Mutating a minibinder against HisF

The starting design is a 69-residue minibinder that lays its second strand alongside a strand of its target, bacterial HisF, a subunit of imidazole glycerol phosphate synthase.

Target sequence: MRHPELFSECARRLGRQAVVAAVDVCRRDEGWEVVIEGGQTPTGLDALAWIREASSRGAGEILLTSMDRDGTESGYDRDLLVATRAAVSVPVIASGGAGTVAHLAEAFEAGADGALAASIFHYGTLRIGEVKEALAARGIPVRWGGPGAVMGKGGRRSWA

Starting sequence: QDLRPLILLVRFRLPGEERIRSIVVVYLPSEDAERQARRMARFLRRELRNAEYFRAYIIADDDETEIVV

The two are predicted to dock like this:
């Protein structure tokens, strides 16, 4: 670690956010690097390694922001989401890059458990029907409830 | 199954602004989605502690339910 004070600051932030770990990253030559201070300060920490550390420290979910995509409205970083999904089992919430409702569906296709968007709803009322339509168009379930289905232990229902 | 997407909507106003801003988090259906949304709402409340207005809602099946954070 070339910047031990930055590592200590990241560790303190994880300790204060044991419920949600917010991790900001920038792409580098291979993989992604954790950044802090709104993307202004590289830490030298490998993003996937830090995300695993956050999970091991008890984070209930990861809020993962691509600083490369933030504000661009060009879509989420799909490679980042795929790699992160492979690295941890806790929920991953995608952030950075949403410009359309369809981008939300793309985040889920890449393995995200949630997708954060602010820029899509600049001028007012959330239109949940539009979100549902975009998810349905990509084959992501928006209304489940086949009659008679019963799932075993660990699900919401049990099979006979 | 009755699994449906759950949406967390946060509406807030920053100091000195007239407009209300929004953050939307869409969660895939799961038994834990509401717990995840409430956890995120508490996190966002802390991140936006200087906001002059903050409201959080869970949206399912076009019903909005305000949550306390």
């Amino acid at each position: 670690m070339r910047h031990p004070e930055l590592f200590s600051e990241c560790a303190r932030r994880l300790g204060r956010q044991a419920v949600v770990a917010a991790v900001d990253v920038c792409r580098r030559d291979e993989g992604w690097e954790v950044v802090i201070e709104g993307g202004q300060t590289p830490t030298g920490l490998d993003a996937l390694a830090w995300i695993r550390e956050a999970s091991s420290r008890g984070a209930g979910e990861i809020l993962l922001t691509s600083m490369d995509r933030d504000g661009t409205e060009s879509g989420y970083d799909r490679d980042l989401l795929v790699a992160t999904r492979a690295a941890v089992s806790v929920p991953v919430i995608a952030s950075g890059g949403a410009g359309t409702v369809a981008h939300l569906a793309e985040a889920f296709e890449a393995g995200a458990d949630g997708a954060l968007a602010a820029s899509i709803f600049h001028y007012g009322t959330l239109r949940i029907g539009e979100v549902k339509e975009a998810l349905a168009a990509r084959g992501i379930p928006v209304r489940w409830g086949g009659p008679g289905a019963v799932m075993g232990k660990g699900g919401r229902r049990s099979w006979a | 199954q009755d699994l449906r997407p759950l949406i967390l909507l946060v509406r807030f106003r920053l100091p000195g602004e007239e407009r209300i801003r929004s953050i939307v988090v869409v969660y895939l259906p799961s038994e834990d989605a509401e717990r995840q949304a409430r956890r995120m709402a508490r996190f966002l409340r802390r991140e936006l502690r200087n906001a002059e207005y903050f409201r959080a809602y869970i949206i399912a099946d076009d019903d909005e339910t305000e949550i306390v954070v």

Binder residues Val24, Val26 and Leu28 form backbone hydrogen bonds with target Ala117, Ala115 and Asp113, respectively. The binder's helix covers a neighboring, largely hydrophobic surface that includes target Val20, Leu63, Pro91 and Ile93. All structures and binding changes here are computed predictions, not measurements.

Each design makes one mutation in the parent sequence, meaning the best binder so far. Residues belong to the binder unless assigned to the target.

Q: Leu9, in the first strand, has no steady contact with the target. After Leu9→Ala, how well does this binder bind?

A: Probably about as well as before, so the parent sequence stays. Alanine makes no steady contact either, suggesting that the interface has little to lose here.

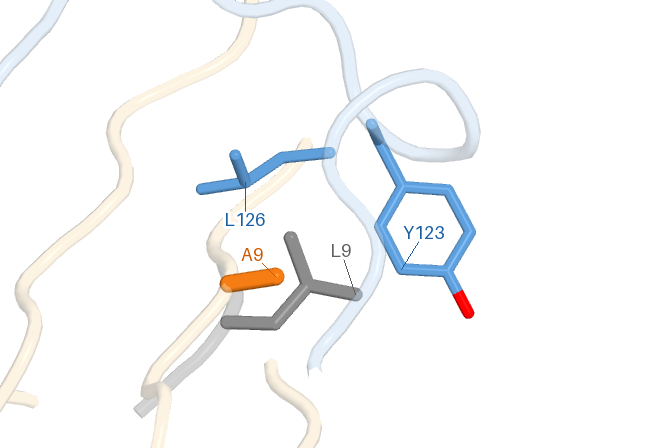
Leu9→Ala with target Tyr123 and Leu126, showing the old side chain in gray, the new one in orange and target residues in blue. The close-ups each come from a single predicted structure, whose polar contacts are dashed; the description keeps to bonds found in a majority of the models.

Q: Pro5, in the opening loop, rests against target Leu135 and Val142. Does Pro5→Phe enhance binding?

A: No, predicted binding is essentially unaltered, and proline stays. Phenylalanine meets the same residues, so its larger ring appears to find nothing extra.

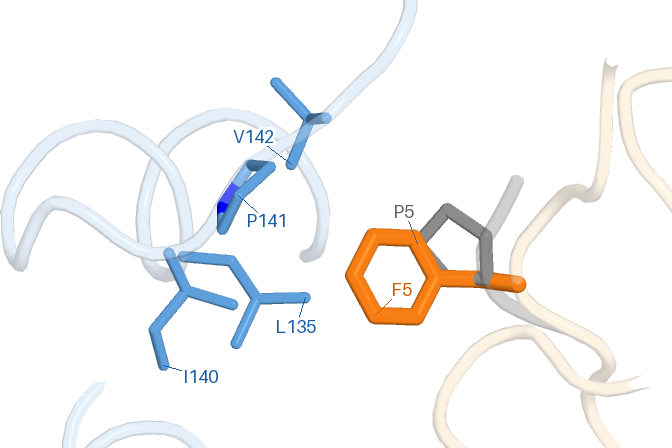
Pro5→Phe with target Leu135, Ile140, Pro141 and Val142.

Q: Val25, in the second strand, lies against target Leu116. Does Val25→Trp sacrifice binding strength?

A: Yes, predicted strength falls sharply, and the mutation is dropped. This design cannot be placed reliably on the target, so its contacts are unknown. Tryptophan may be too bulky to fit where the strands pair.

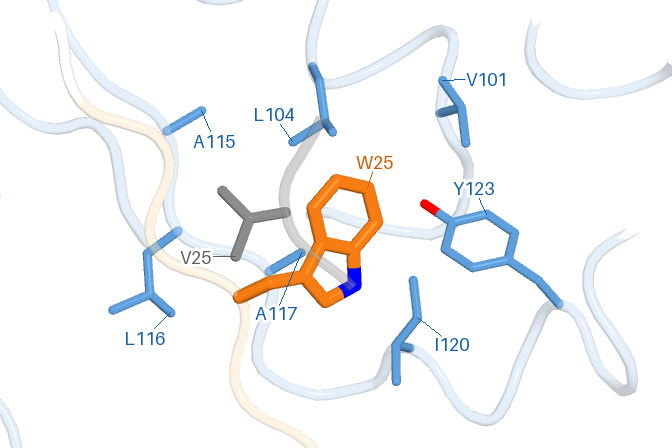
Val25→Trp with target residues including Ala115, Leu116 and Ala117.

Q: Asp62, in a late loop, only grazes target Ile128. Could Asp62→Trp cost the binder some of its grip?

A: No, the modelled grip stays about as before, and the parent sequence stands. Tryptophan lies against target Gly145, Gly146 and Ala149 and hydrogen bonds to the backbone of that Gly145. This glycine-rich stretch may be too mobile to reward added contact.

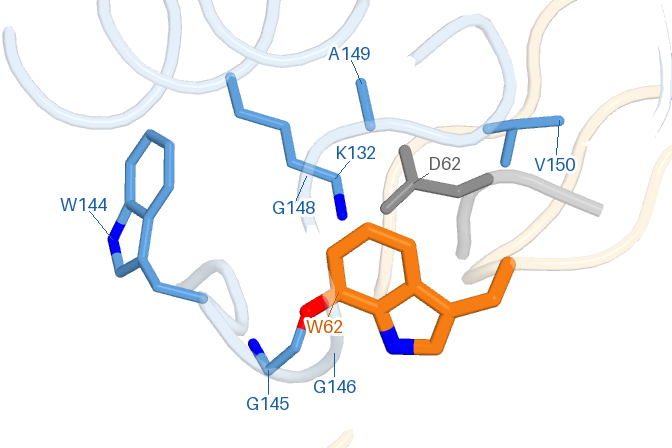
Asp62→Trp with target Gly145, Gly146 and Ala149, the old binder overlaid on the new pose.

Q: Leu28, just past the second strand, touches target Phe108 and shares a backbone hydrogen bond with target Asp113. Does Leu28→Arg give the target a stronger partner?

A: Yes, a stronger one is predicted, and this design becomes the parent sequence. The binder shifts, and arginine keeps those contacts while leaning on target Asp113 and hydrogen bonding to the backbones of target Phe108 and Ala112. Its long stem probably stands in for leucine, while its positive tip suits the nearby carbonyls and acidic side chain.

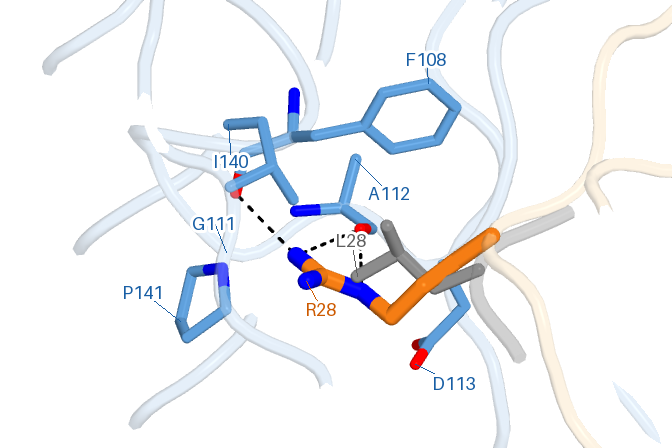
Leu28→Arg with target Phe108, Ala112 and Asp113.

Q: Met40, on the helix, nestles against target Leu63 and Ile93. After Met40→Ile, how well does the binder bind?

A: Probably less well, so methionine stays. In a shifted pose, isoleucine touches target Val20, Glu61 and Ile93 but loses target Leu63, while Gln36 picks up target Glu61. The shorter, branched side chain may be unable to match methionine's flexible reach.

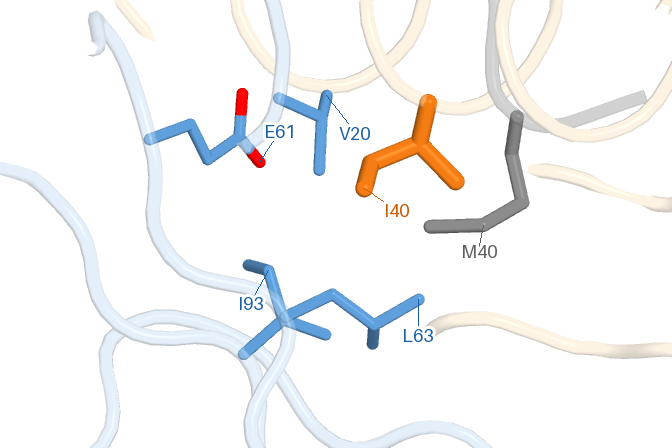
Met40→Ile with target Val20, Glu61, Leu63 and Ile93.

Q: Ser22, in the second strand, brushes target Ala117 and Ala118. Does Ser22→Leu enhance binding?

A: No, computed binding is about the same, and serine is retained. The pose shifts, leucine reaches target Phe121, His122 and Tyr123, and Asp61 gains a salt bridge with target Arg143. The contacts do not explain why these additions bring no benefit.

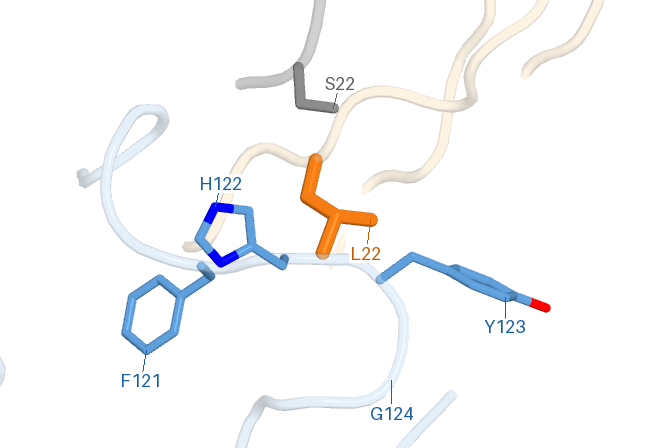
Ser22→Leu with target Phe121, His122, Tyr123 and Gly124.

Q: Arg28 touches target Phe108 and Asp113 and hydrogen bonds to the target backbone at Phe108, Ala112 and Asp113. Does Arg28→Lys sacrifice binding strength?

A: No, predicted strength is preserved, though the parent sequence keeps arginine. In a shifted pose, lysine loses the hydrogen bonds to target Phe108 and Ala112, keeps the other contacts and forms a salt bridge with target Asp113. A long, positive side chain may matter more than the exact bonds it makes.

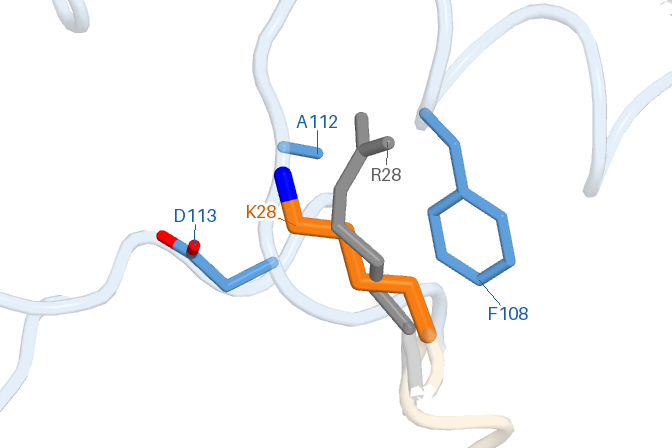
Arg28→Lys with target Phe108, Ala112 and Asp113, the old binder overlaid on the new pose.

Q: Gln36, on the helix, sits against target Pro91. Could Gln36→Ile loosen the binder's grip?

A: No, the modelled grip tightens, and Ile36 joins the parent sequence. Isoleucine still meets target Pro91, the pose adjusts, and Tyr27 gains contact with target Gly114. A hydrophobic side chain probably suits proline's nonpolar ring better than a polar amide does.

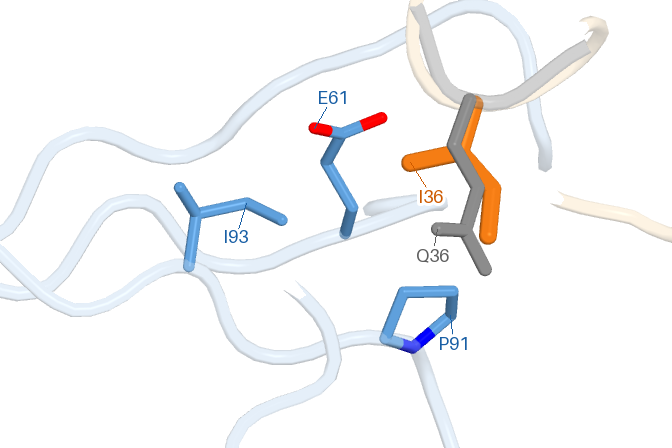
Gln36→Ile with target Glu61, Pro91 and Ile93, the old binder overlaid on the new pose.

Q: Arg28 still engages target Phe108, Ala112 and Asp113. Does Arg28→Asn give the target a stronger partner than the parent sequence?

A: No, a much weaker one is predicted, and arginine stays. Asparagine retains only the contact with target Phe108 and the backbone bond to target Asp113, and Pro5 loses target Leu135. It probably suffers from having neither the reach and charge of arginine and lysine nor the hydrophobic surface of leucine.

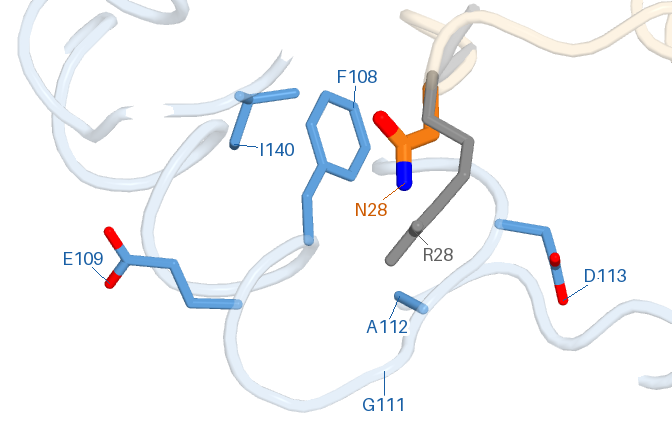
Arg28→Asn with target Phe108, Ala112 and Asp113.

Q: Leu3, in the opening loop, lightly brushes target Val142 and Arg143. After Leu3→Ala, how well does the binder bind?

A: Probably less well, so leucine is kept. Alanine has no steady contact, and elsewhere Pro5 loses target Val131, Val26 loses target Leu104 and Tyr27 loses target Gly114. Leucine may help seat the binder despite touching little itself.

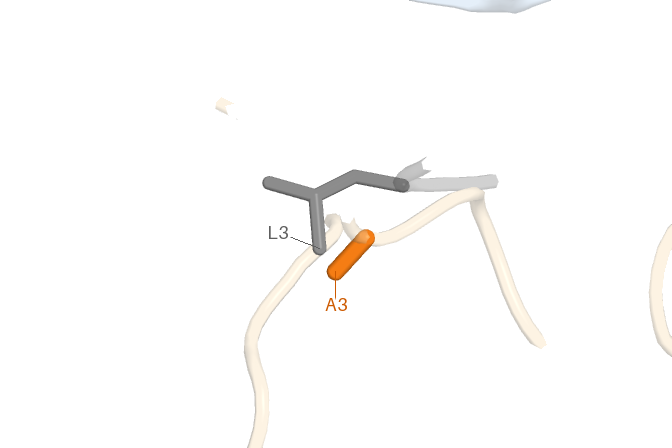
Leu3→Ala, with no target residue near enough to be drawn.

Q: Leu6, in the first strand, makes no lasting contact with the target. Does Leu6→Val enhance binding?

A: No, expected binding is about the same, and the parent sequence is unchanged. Valine also stays off the target. Arg39 loses its contacts with target Gln17 and Ala18, which suggests that they contribute little.

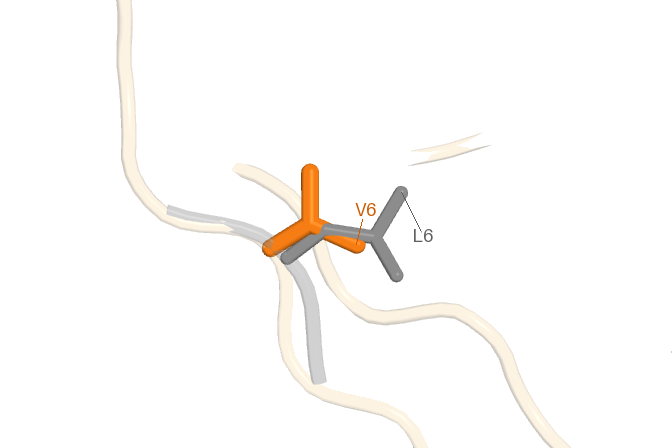
Leu6→Val, with no target residue close enough to show.

Q: Asp61, in the late loop, now forms a salt bridge with target Lys132. Does Asp61→Tyr sacrifice binding strength?

A: Yes, the predicted loss is large, and aspartate stays. Tyrosine gives up the bridge and only skims target Gly145. Asp2 also loses its salt bridge with target Arg143, and Ile7 loses target Ile128. A negative charge here probably anchors the binder to this positive region.

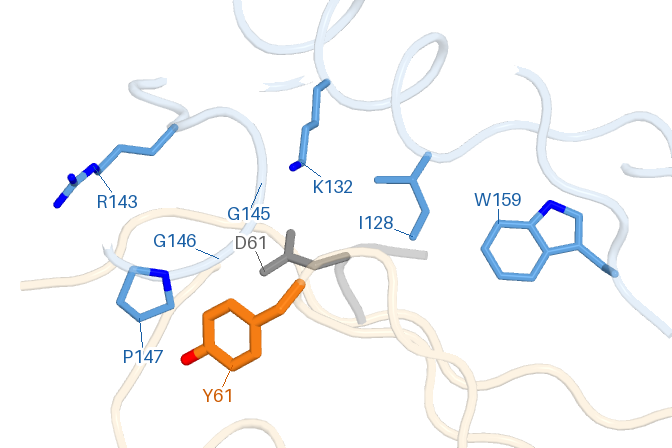
Asp61→Tyr with target Ile128, Lys132, Arg143 and Gly145.

Q: Arg4, in the opening loop, lies against target Arg143 in the starting design but now has no steady contact. Could Arg4→Ser cost the binder some grip?

A: No, the computed grip tightens, and this design becomes the parent sequence. Serine grazes target Ile128 and Lys132, Ile7 gains target Leu126, and Arg39 trades target Gln17 and Ala18 for target Val19. Since serine touches so little, the gain may come from removing a positive charge near target Lys132 and Arg143.

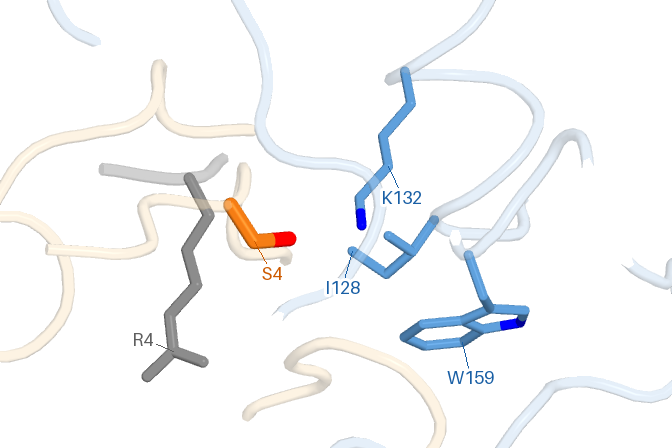
Arg4→Ser with target Ile128, Lys132 and Trp159.

Q: Glu47, on the helix, hydrogen bonds to target Gln17. Does Glu47→Met give the target a stronger partner?

A: No, a roughly equivalent one is predicted, and glutamate remains. Methionine makes no steady contact. The lost hydrogen bond is probably worth little, as is common where water can replace a partner.

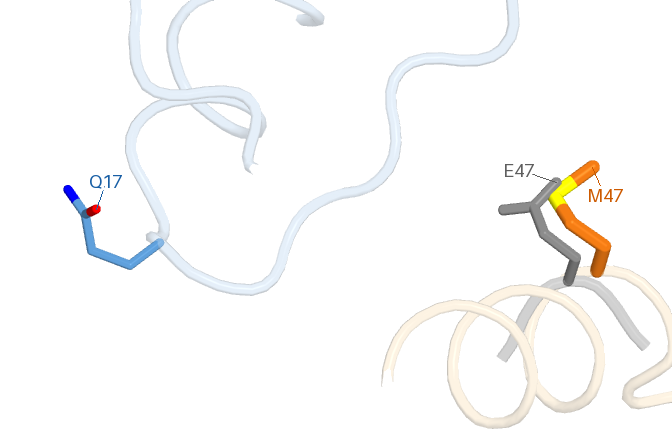
Glu47→Met with target Gln17.

Q: Pro5 now rests on a target helix at Val131, Lys132 and Leu135. After Pro5→Met, how well does the binder bind?

A: Probably less well, so proline stays. Methionine touches the same residues, and Ser22 gains a backbone bond with target Ser119, but Leu3 loses its backbone bond with target Arg143 and Pro29 loses target Leu135. Proline's rigidity may support the loop's present arrangement, although phenylalanine's neutral result in the starting design argues against a strict need for it.

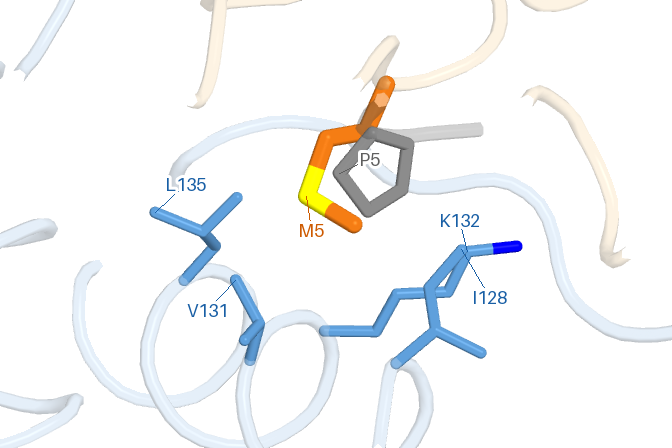
Pro5→Met with target Ile128, Val131, Lys132 and Leu135.

Q: Leu3 now shares a backbone hydrogen bond with target Arg143. Does Leu3→Asn enhance binding?

A: No, it reduces predicted binding, and leucine is retained. The backbone bond survives, but Asp2 loses target Arg143, Val26 loses target Val131 and Pro29 loses target Leu135. As with alanine, the losses lie elsewhere, hinting that a large hydrophobic residue here supports the interface indirectly.

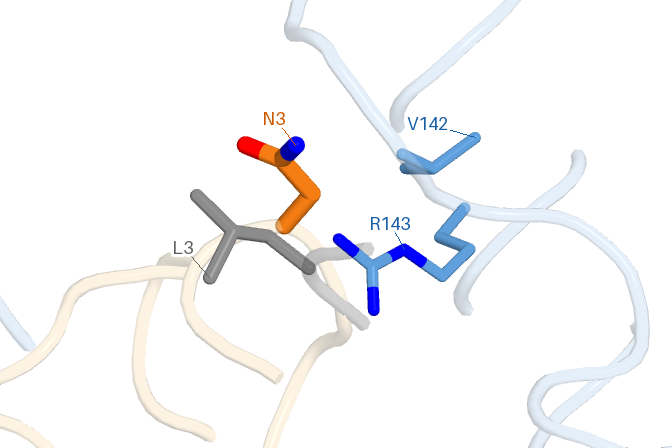
Leu3→Asn with target Val142 and Arg143.

Q: Leu9, in the first strand, now just reaches target Gly124. Does Leu9→Val sacrifice binding strength?

A: No, modelled strength is preserved, and the parent sequence stands. Valine touches target Trp159 to no evident benefit. Together with the alanine result, this suggests a position that tolerates smaller nonpolar side chains.

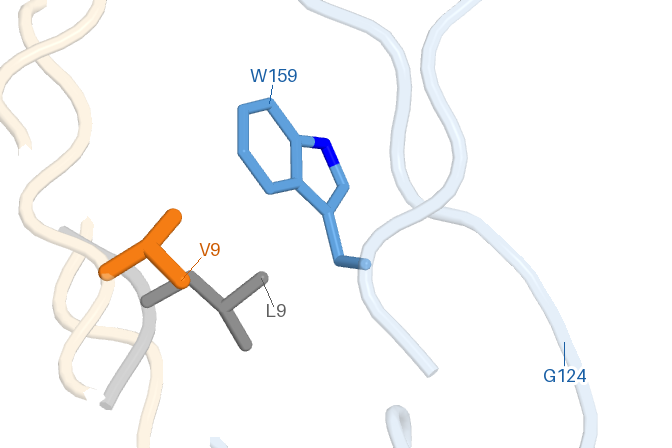
Leu9→Val with target Gly124 and Trp159.

The best design overall carries Leu28→Arg/Gln36→Ile/Arg4→Ser. It is predicted to bind far better than the starting design, and its interface is modelled with confidence.

Final sequence: QDLSPLILLVRFRLPGEERIRSIVVVYRPSEDAERIARRMARFLRRELRNAEYFRAYIIADDDETEIVV

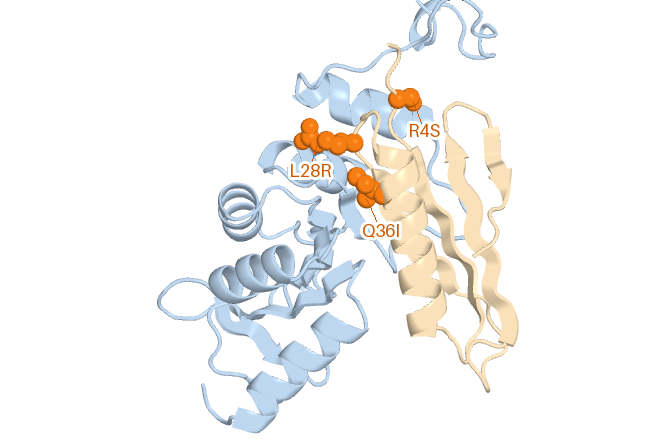
The whole final complex, with the target in pale blue, the binder in pale orange and the mutated side chains Ser4, Arg28 and Ile36 as orange spheres.

Against this target, the predictions favor a binder that pairs its backbone with target Asp113, Ala115 and Ala117 and presents compact hydrophobic side chains at positions 24 to 26. Position 28 does best with a long, positive residue, arginine or lysine, beside target Phe108 and Asp113. On the helix, they favor hydrophobic Ile36 against target Pro91 and flexible Met40 against target Leu63 and Ile93. Arg39, bridging to target Glu61, and Phe43, over target Val20 and Ala22, also line the interface, though like Val24 and Val26 they are untested by mutation.

Near target Lys132 and Arg143, the predictions favor an acidic residue at position 61 and a small, neutral one at position 4, with Leu3 and Pro5 left in place. Added contacts at positions 9, 22 and 62 bring no clear computed gain. The predictions weigh against alanine or asparagine at 3, methionine at 5 and isoleucine at 40, and most heavily against bulky tryptophan at 25, short, neutral asparagine at 28, and tyrosine in place of the charge at 61.